# Substitutions in a minibinder against OsmC

The target was osmotically inducible protein OsmC from Bacillota.

Target sequence: MERKEVSLVFSGGFNGELIAPNGTCRIGAEKGTLAPYDMLFGALASCLYSTFLDVAEKKRINFDRVEMVVTGEKRDEIPATLKWVNVKAVVFNAEKELGLEQSFKLATEYCSIYETISKVAEMSYEINFEYEK

Starting minibinder: NPVDIHDGGERKEDAPRVMRVLERMLAADPGVSEDDFIAAATRAVREAYPGITEENAFLLVAVLMHNSGISAEFKRQRQ

This is the structural model for those sequences.
Amino acid sequence: MERKEVSLVFSGGFNGELIAPNGTCRIGAEKGTLAPYDMLFGALASCLYSTFLDVAEKKRINFDRVEMVVTGEKRDEIPATLKWVNVKAVVFNAEKELGLEQSFKLATEYCSIYETISKVAEMSYEINFEYEK
Amino acid sequence: NPVDIHDGGERKEDAPRVMRVLERMLAADPGVSEDDFIAAATRAVREAYPGITEENAFLLVAVLMHNSGISAEFKRQRQ
């Protein structure tokens, strides 16, 4: 099946770069860098969004943007695995709320990163709608 | 919940088989439009799983096109 690969380079302590086909990001503990959990939660949210977007596009449902917040808590263990993870999404100026609710639910069911994390953590999500002008 | 998806015979464990069917369909007709591909794939899913609704077959096709990279291939063709 499909294999996944990224390259990383570290030097001078916890300072590095993730190198991917279409971009890079800096890894570390200082301003302008991402930490491991930043990347893990960012991967989850972006995986969900990409699936949601593709499904919503095929349904021909428009919206202006989505804002997402991922939170979670580690277990009191060593190593501390994730106990739970919550994904909150707010969709702005949705054309049809129910169709987008369906698209997001489907995204949580078929997103591989969501499923991967669900093997160890209790997963939950919320989708809400706001309207601007 | 108005977004409940009724499983009329489709299961997640069948998704890998359906994905391979989609890949074969694209390989057999690489010039097909995305809309025509979706329509044909939805029909194929409904034939394989007669109890599935049109909507659920469409949704399964949409999400599997995403997961397989077929959606990305169609987007590249539109550039």

All structures and binding outcomes here were computed, and none was measured.

## Round 1: E10Y, A15M, E55Q, V63F

Following E10Y, A15M, E55Q and V63F, the complex was predicted to be far less stable than with the starting design, which remained the reference. Binder V63, in helix 3, had rested against target L106 and Y110, and binder E55 had hydrogen-bonded to target Q102. The variant could not be placed reliably. Phenylalanine may have crowded the valine's site, but its effect was not isolated.

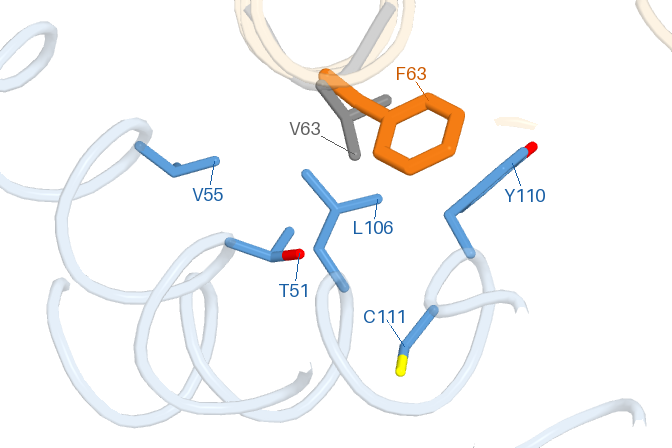
V63F near target T51, V55, L106 and Y110, with the old side chain gray, the new one orange and target residues blue. The close-ups each come from a single predicted structure, whose polar contacts are dashed; the text goes by what most predictions agree on, which may be fewer bonds.

## Round 2: E55Y, S71R, R78Q

The modelled interface for E55Y, S71R and R78Q was far worse than that of the reference, with no dependable binding arrangement. Binder S71, in helix 4, had hydrogen-bonded to target D54 and K58, and a long, positive arginine plausibly sat poorly beside that lysine. E55Y also replaced a partner of target Q102, while binder R78 had made no lasting contact.

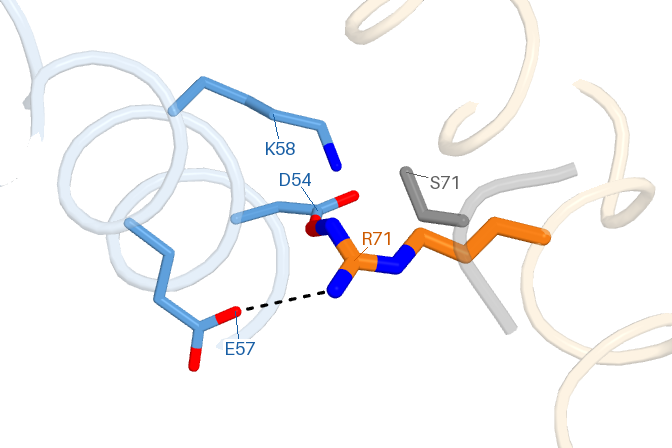
S71R beside target D54, E57 and K58.

## Round 3: D35Y, L60V, S71E, K75N

Scoring D35Y, L60V, S71E and K75N suggested much poorer binding. Binder D35 in helix 2 had formed a salt bridge with target R60, as had binder K75 in helix 4 with target E57. Neutral replacements could not keep those charge pairs, a possible cause, although the variant's position was too uncertain to show new contacts.

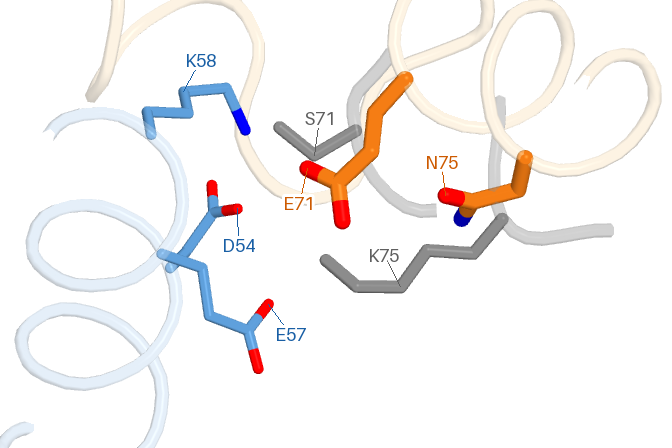
S71E and K75N with target D54, E57 and K58.

## Round 4: A40S, L59D

The predicted verdict on A40S and L59D was improved binding, and both entered the reference. Binder L59, in helix 3, had packed against target Q102 and L106. Aspartate kept the L106 contact and added a salt bridge to target K59. Binder position 40 stayed out of the interface before and after, so the new charge pair was the likelier source of the gain.

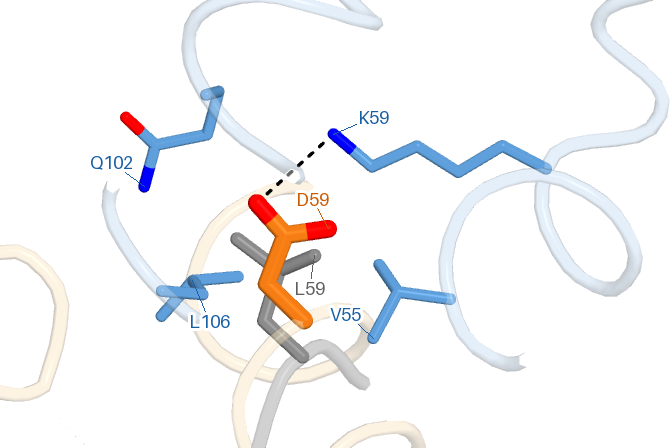
L59D among target V55, K59, Q102 and L106.

## Round 5: E10F, S71D, Q77R

With E10F, S71D and Q77R, the modelled complex was about equally stable, and the reference was kept. Binder D71 gained a salt bridge to target K58 but lay near the like charge of target D54. In the binder's loop, F10 grazed target Y110 and H6 hydrogen-bonded to it. Binder E34 and K75 lost their salt bridges, so gains and losses may have cancelled.

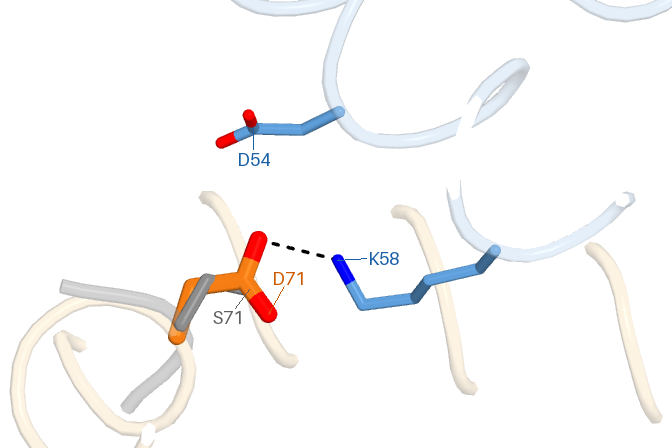
S71D with target D54 and K58.

## Round 6: D59E, A62W

The interface computed for D59E and A62W was far worse than the reference's, and no trustworthy pose emerged. Binder A62, in helix 3, had tucked its methyl group against target V55 and K58, where tryptophan probably lacked room. Glutamate preserved the charge at binder position 59, but its extra length may have disturbed the pairing with target K59.

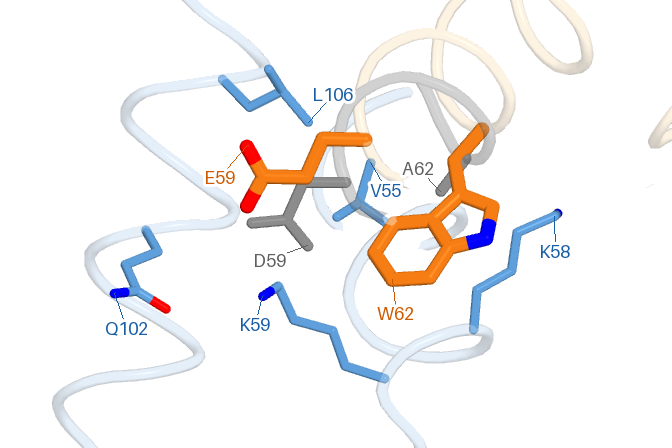
D59E and A62W near target V55, K58, K59 and L106.

## Round 7: E23R, N56G, S71D

Predictions for E23R, N56G and S71D pointed to poorer binding. Of these binder positions, only 71 touched the target. Aspartate again exchanged serine's hydrogen bonds for attraction to target K58 and likely repulsion from target D54, while binder E34 lost its bridge to K58. Glycine at 56 might also have loosened helix 3.

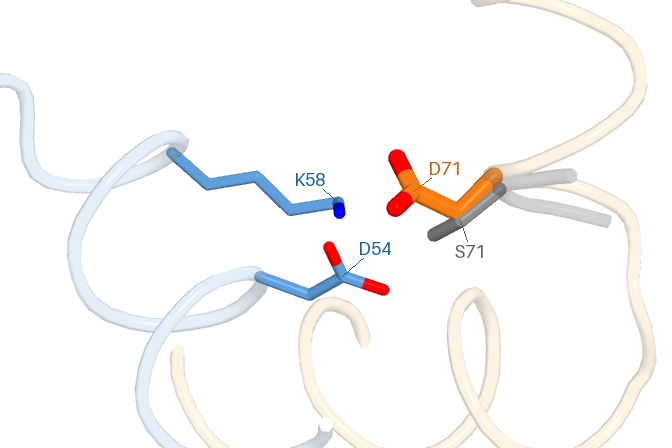
S71D next to target D54 and K58.

## Round 8: K12Q, V63G

With K12Q and V63G in the binder, predicted binding worsened sharply. Binder K12, in helix 1, had leaned on target E109, a contact glutamine did not keep. Binder V63 had packed against target Y110, whereas glycine only brushed L106 and Y110. Removing the valine probably cost both hydrophobic packing and helix rigidity. Binder H66 also lost its hydrogen bond to target S50.

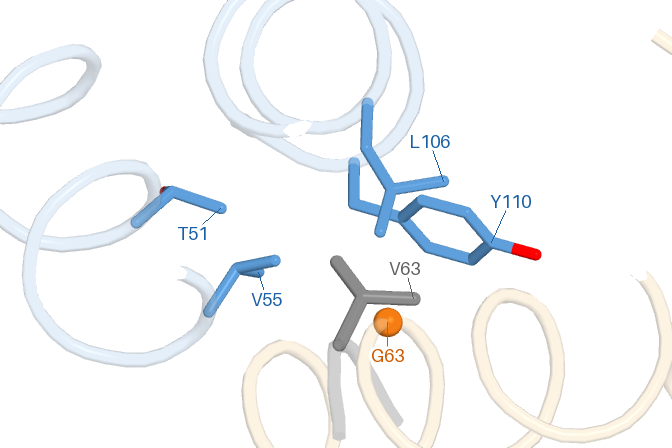
V63G facing target T51, V55, L106 and Y110.

## Round 9: K12R, F58M, A62F, V63M

After K12R, F58M, A62F and V63M, the complex was expected to be much less stable. Binder R12 paired with target E115, and the larger residues at 62 and 63 touched more of the target. However, binder M58 lost the packing that phenylalanine had made with target K58 and K59, and binder I38 and L64 lost theirs too. The added bulk may have pushed neighbouring contacts apart.

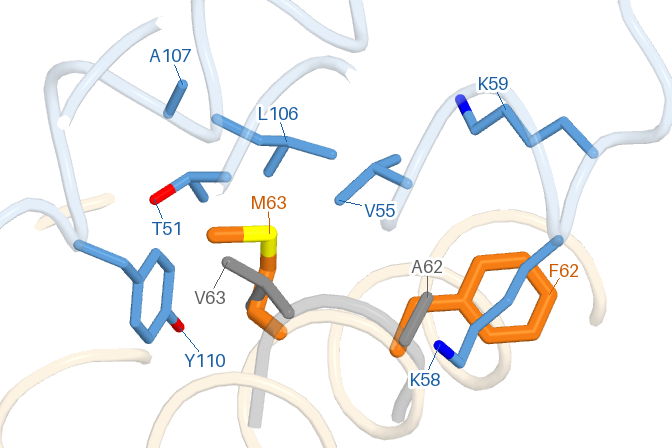
V63M and A62F against target T51, V55, K58, K59, L106 and Y110.

## Round 10: F58M, L64I, H66Y

The predicted interface for F58M, L64I and H66Y fell far below the reference, without a reliable placement. Binder H66, in helix 3, had packed against and hydrogen-bonded to target S50, T51 and D54, a polar network that the longer tyrosine seemed unlikely to reproduce. The other substitutions altered side chains that had rested on target K58, K59 and Y110, so the cause remained unresolved.

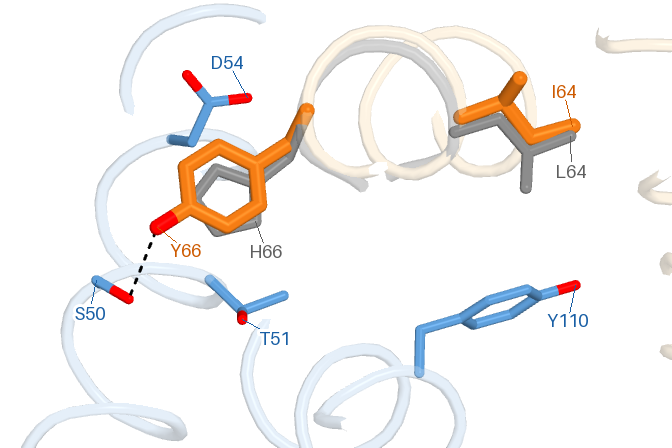
H66Y and L64I with target S50, T51, D54 and Y110.

## Round 11: I38P, N56D, A62F, K75I

Scoring I38P, N56D, A62F and K75I suggested far weaker binding and left the pose uncertain. Binder I38 and A62 had both contacted target K58. Proline could have distorted helix 2, phenylalanine could have overfilled the alanine's site, and isoleucine could not replace binder K75's salt bridge to target E57.

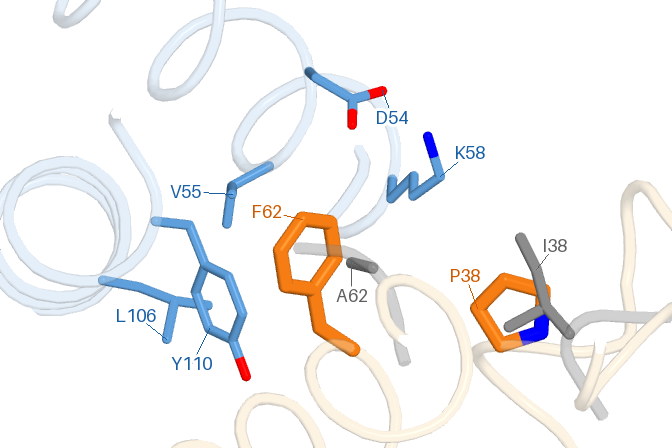
A62F and I38P near target D54, V55 and K58.

## Round 12: E23R, D36A, S71D

The computed verdict on E23R, D36A and S71D was weaker binding. Binder positions 23 and 36 made no steady contact in either form. Binder D71 again paired with target K58 close to the negative D54, and binder E34 lost its bridge. New contacts from binder L60 to target Y110 and binder K75 to target D54 apparently did not compensate.

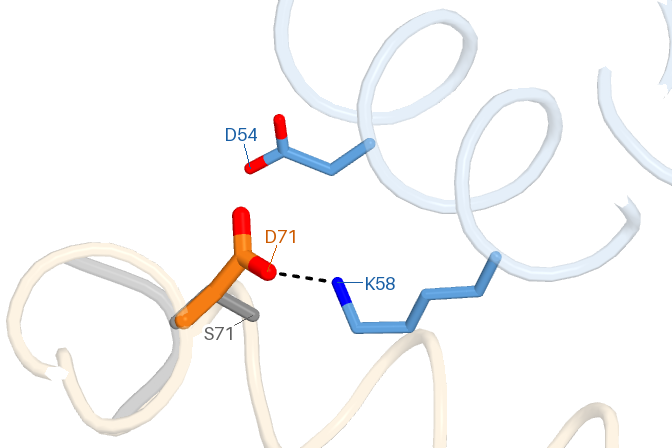
S71D alongside target D54 and K58.

## Round 13: E55R, D59A, L60E, A62M

Following E55R, D59A, L60E and A62M, the predicted complex was far less stable and had no well-defined arrangement. D59A removed the acid that paired with target K59, while E55R put a positive charge near that lysine. A charge at binder position 60, beside target Y110, and more bulk at 62 may have added to the mismatch.

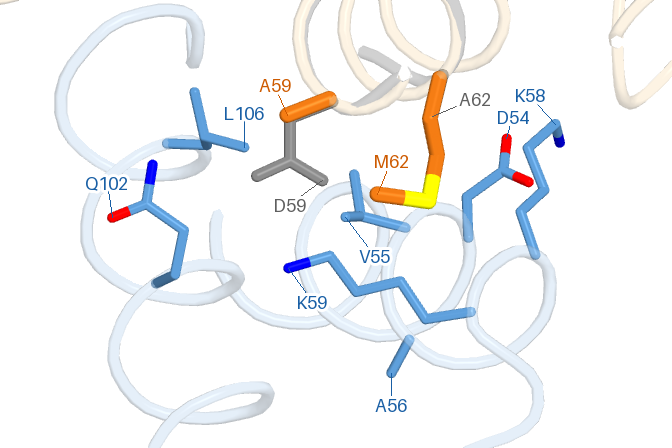
A62M and D59A, with the variant laid onto the earlier design's pose, near target V55, K58, K59 and L106.

## Round 14: E34S, L64N

The interface modelled for E34S and L64N was worse than that of the reference. Binder E34, in helix 2, had formed a salt bridge with target K58, and binder L64, in helix 3, had lain against target Y110. Neither replacement held a contact. A polar asparagine was presumably a poorer partner than leucine for the aromatic ring, though either loss could have mattered.

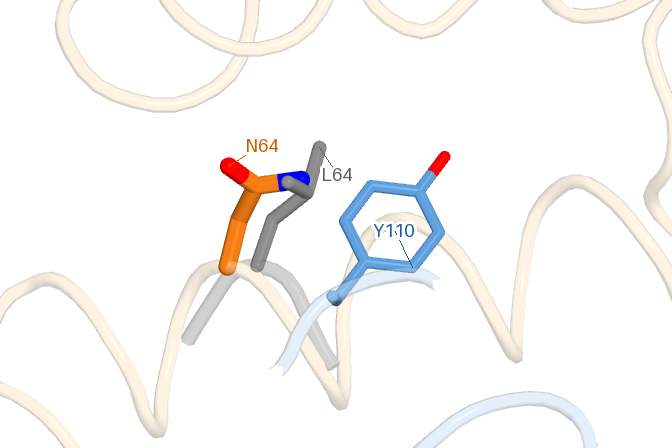
L64N beside target Y110.

## Round 15: E10F, M19Q, E23R

Predictions for E10F, M19Q and E23R indicated better binding, and all were carried into the reference. Binder F10 only skimmed target Y110, and the helix 1 positions 19 and 23 stayed off the interface. Elsewhere in the loop, binder P2 settled against target K105 and binder I5 against target L106, although binder D4 neared the like charge of target E109. A better-seated loop may explain the gain, which the substituted residues' own contacts did not.

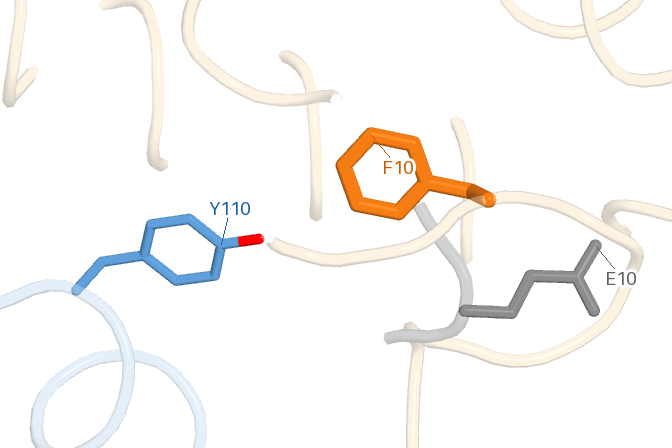
E10F near target Y110, with the old binder laid onto the new pose.

## Round 16: L26F, E34M, E47A, S71D

With L26F, E34M, E47A and S71D, predicted binding improved, and this variant became the reference. Binder M34 gave up the salt bridge to target K58, while binder D71 formed one despite the nearby target D54. Binder A15 gained packing against target Y110, and the backbone of binder A62 hydrogen-bonded to K58, although binder E55 lost a bridge to target K59.

Every earlier S71D variant had lost the E34 bridge, so the acids may have competed for one lysine, making the glutamate dispensable. Binder positions 26 and 47 lay outside the interface but could have contributed through the fold.

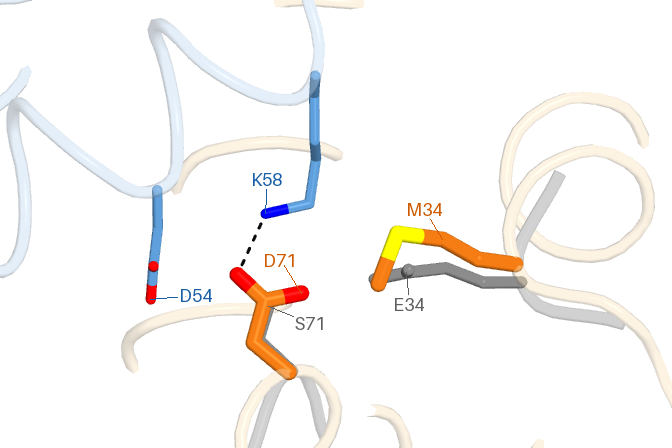
S71D and E34M with target D54 and K58.

## Round 17: A15R, F58R, L60F, K75R

After A15R, F58R, L60F and K75R, the computed complex was much less stable, and the binder could not be positioned with confidence. Binder F58 had lain against target K58 and K59, which would be expected to repel arginine. Larger residues at binder positions 15 and 60 may also have crowded target Y110.

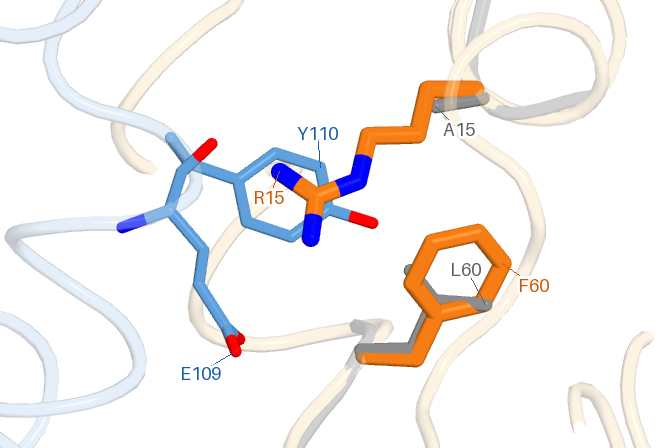
A15R and L60F, with the variant laid onto the earlier design's pose, beside target E109 and Y110.

## Round 18: H6A, D35P, A62G

The predicted interface for H6A, D35P and A62G was far worse than the reference's. H6A removed a hydrogen bond to target Y110, and D35P removed the salt bridge to target R60. Binder G62 kept the backbone hydrogen bond to target K58 but lost alanine's packing against V55 and K58. Binder P2, V3 and A15 also lost contacts, suggesting a wider loosening.

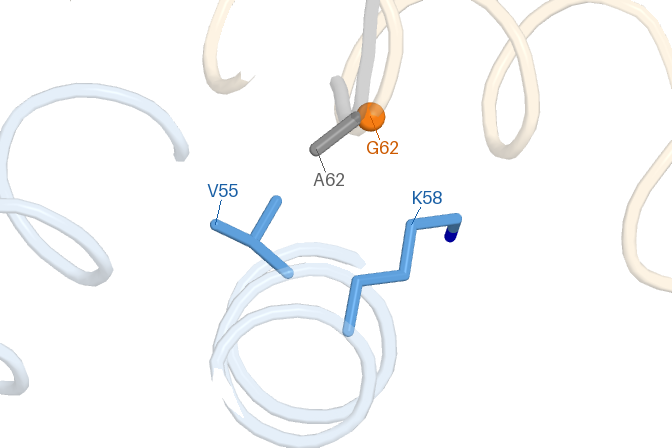
A62G facing target V55 and K58.

## Round 19: F10L, A62R, M65L, D71Y

Scoring F10L, A62R, M65L and D71Y suggested much poorer binding, with no credible pose. Binder A62, M65 and D71 had all engaged target K58. Arginine probably brought excess bulk and a like charge to that lysine, while tyrosine removed its acidic partner.

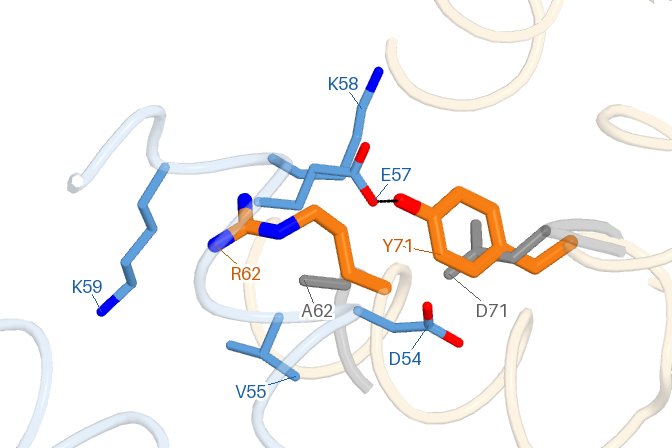
A62R and D71Y among target D54, V55, E57, K58 and K59.

## The resulting design

The best design came from round 16 and carried E10F, M19Q, E23R, L26F, E34M, A40S, E47A, L59D and S71D. Its predicted binding was far better than that of the starting design, and its interface was modelled with confidence.

Final sequence: NPVDIHDGGFRKEDAPRVQRVLRRMFAADPGVSMDDFIASATRAVRAAYPGITEENAFDLVAVLMHNSGIDAEFKRQRQ

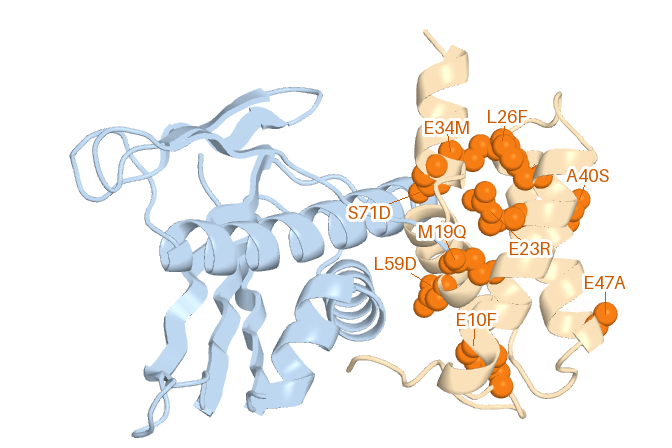
The whole final complex, with the target pale blue, the binder pale orange and side chains that differ from the start as orange spheres.

## What the predictions favored

The predictions favored acidic binder residues facing the target's basic stretch: D71 at K58, D59 at K59 and D35 at R60. D71 depended on context, appearing in an improved design only when binder E34 was also replaced. Binder K12 and K75 supplied the opposite charge for target E115 and D54.

Helix 3 carried the core of the interface. It had aromatic F58 against target K58 and K59, small A62 against target V55 and K58, and hydrophobic V63 and L64 against target Y110. Binder H66 hydrogen-bonded to target T51 and D54, while the N-terminal loop added contacts to target Q102, K105, L106 and Y110.

Because substitutions came in groups, preferences at single positions remained inferences. The most consistent was for alanine at binder position 62, since every variant with glycine or a larger residue there fared far worse. The predictions also argued against resizing V63, replacing F58 or H66, putting proline in helix 2, and removing the acids or adding positive charge opposite target K58, K59 and R60.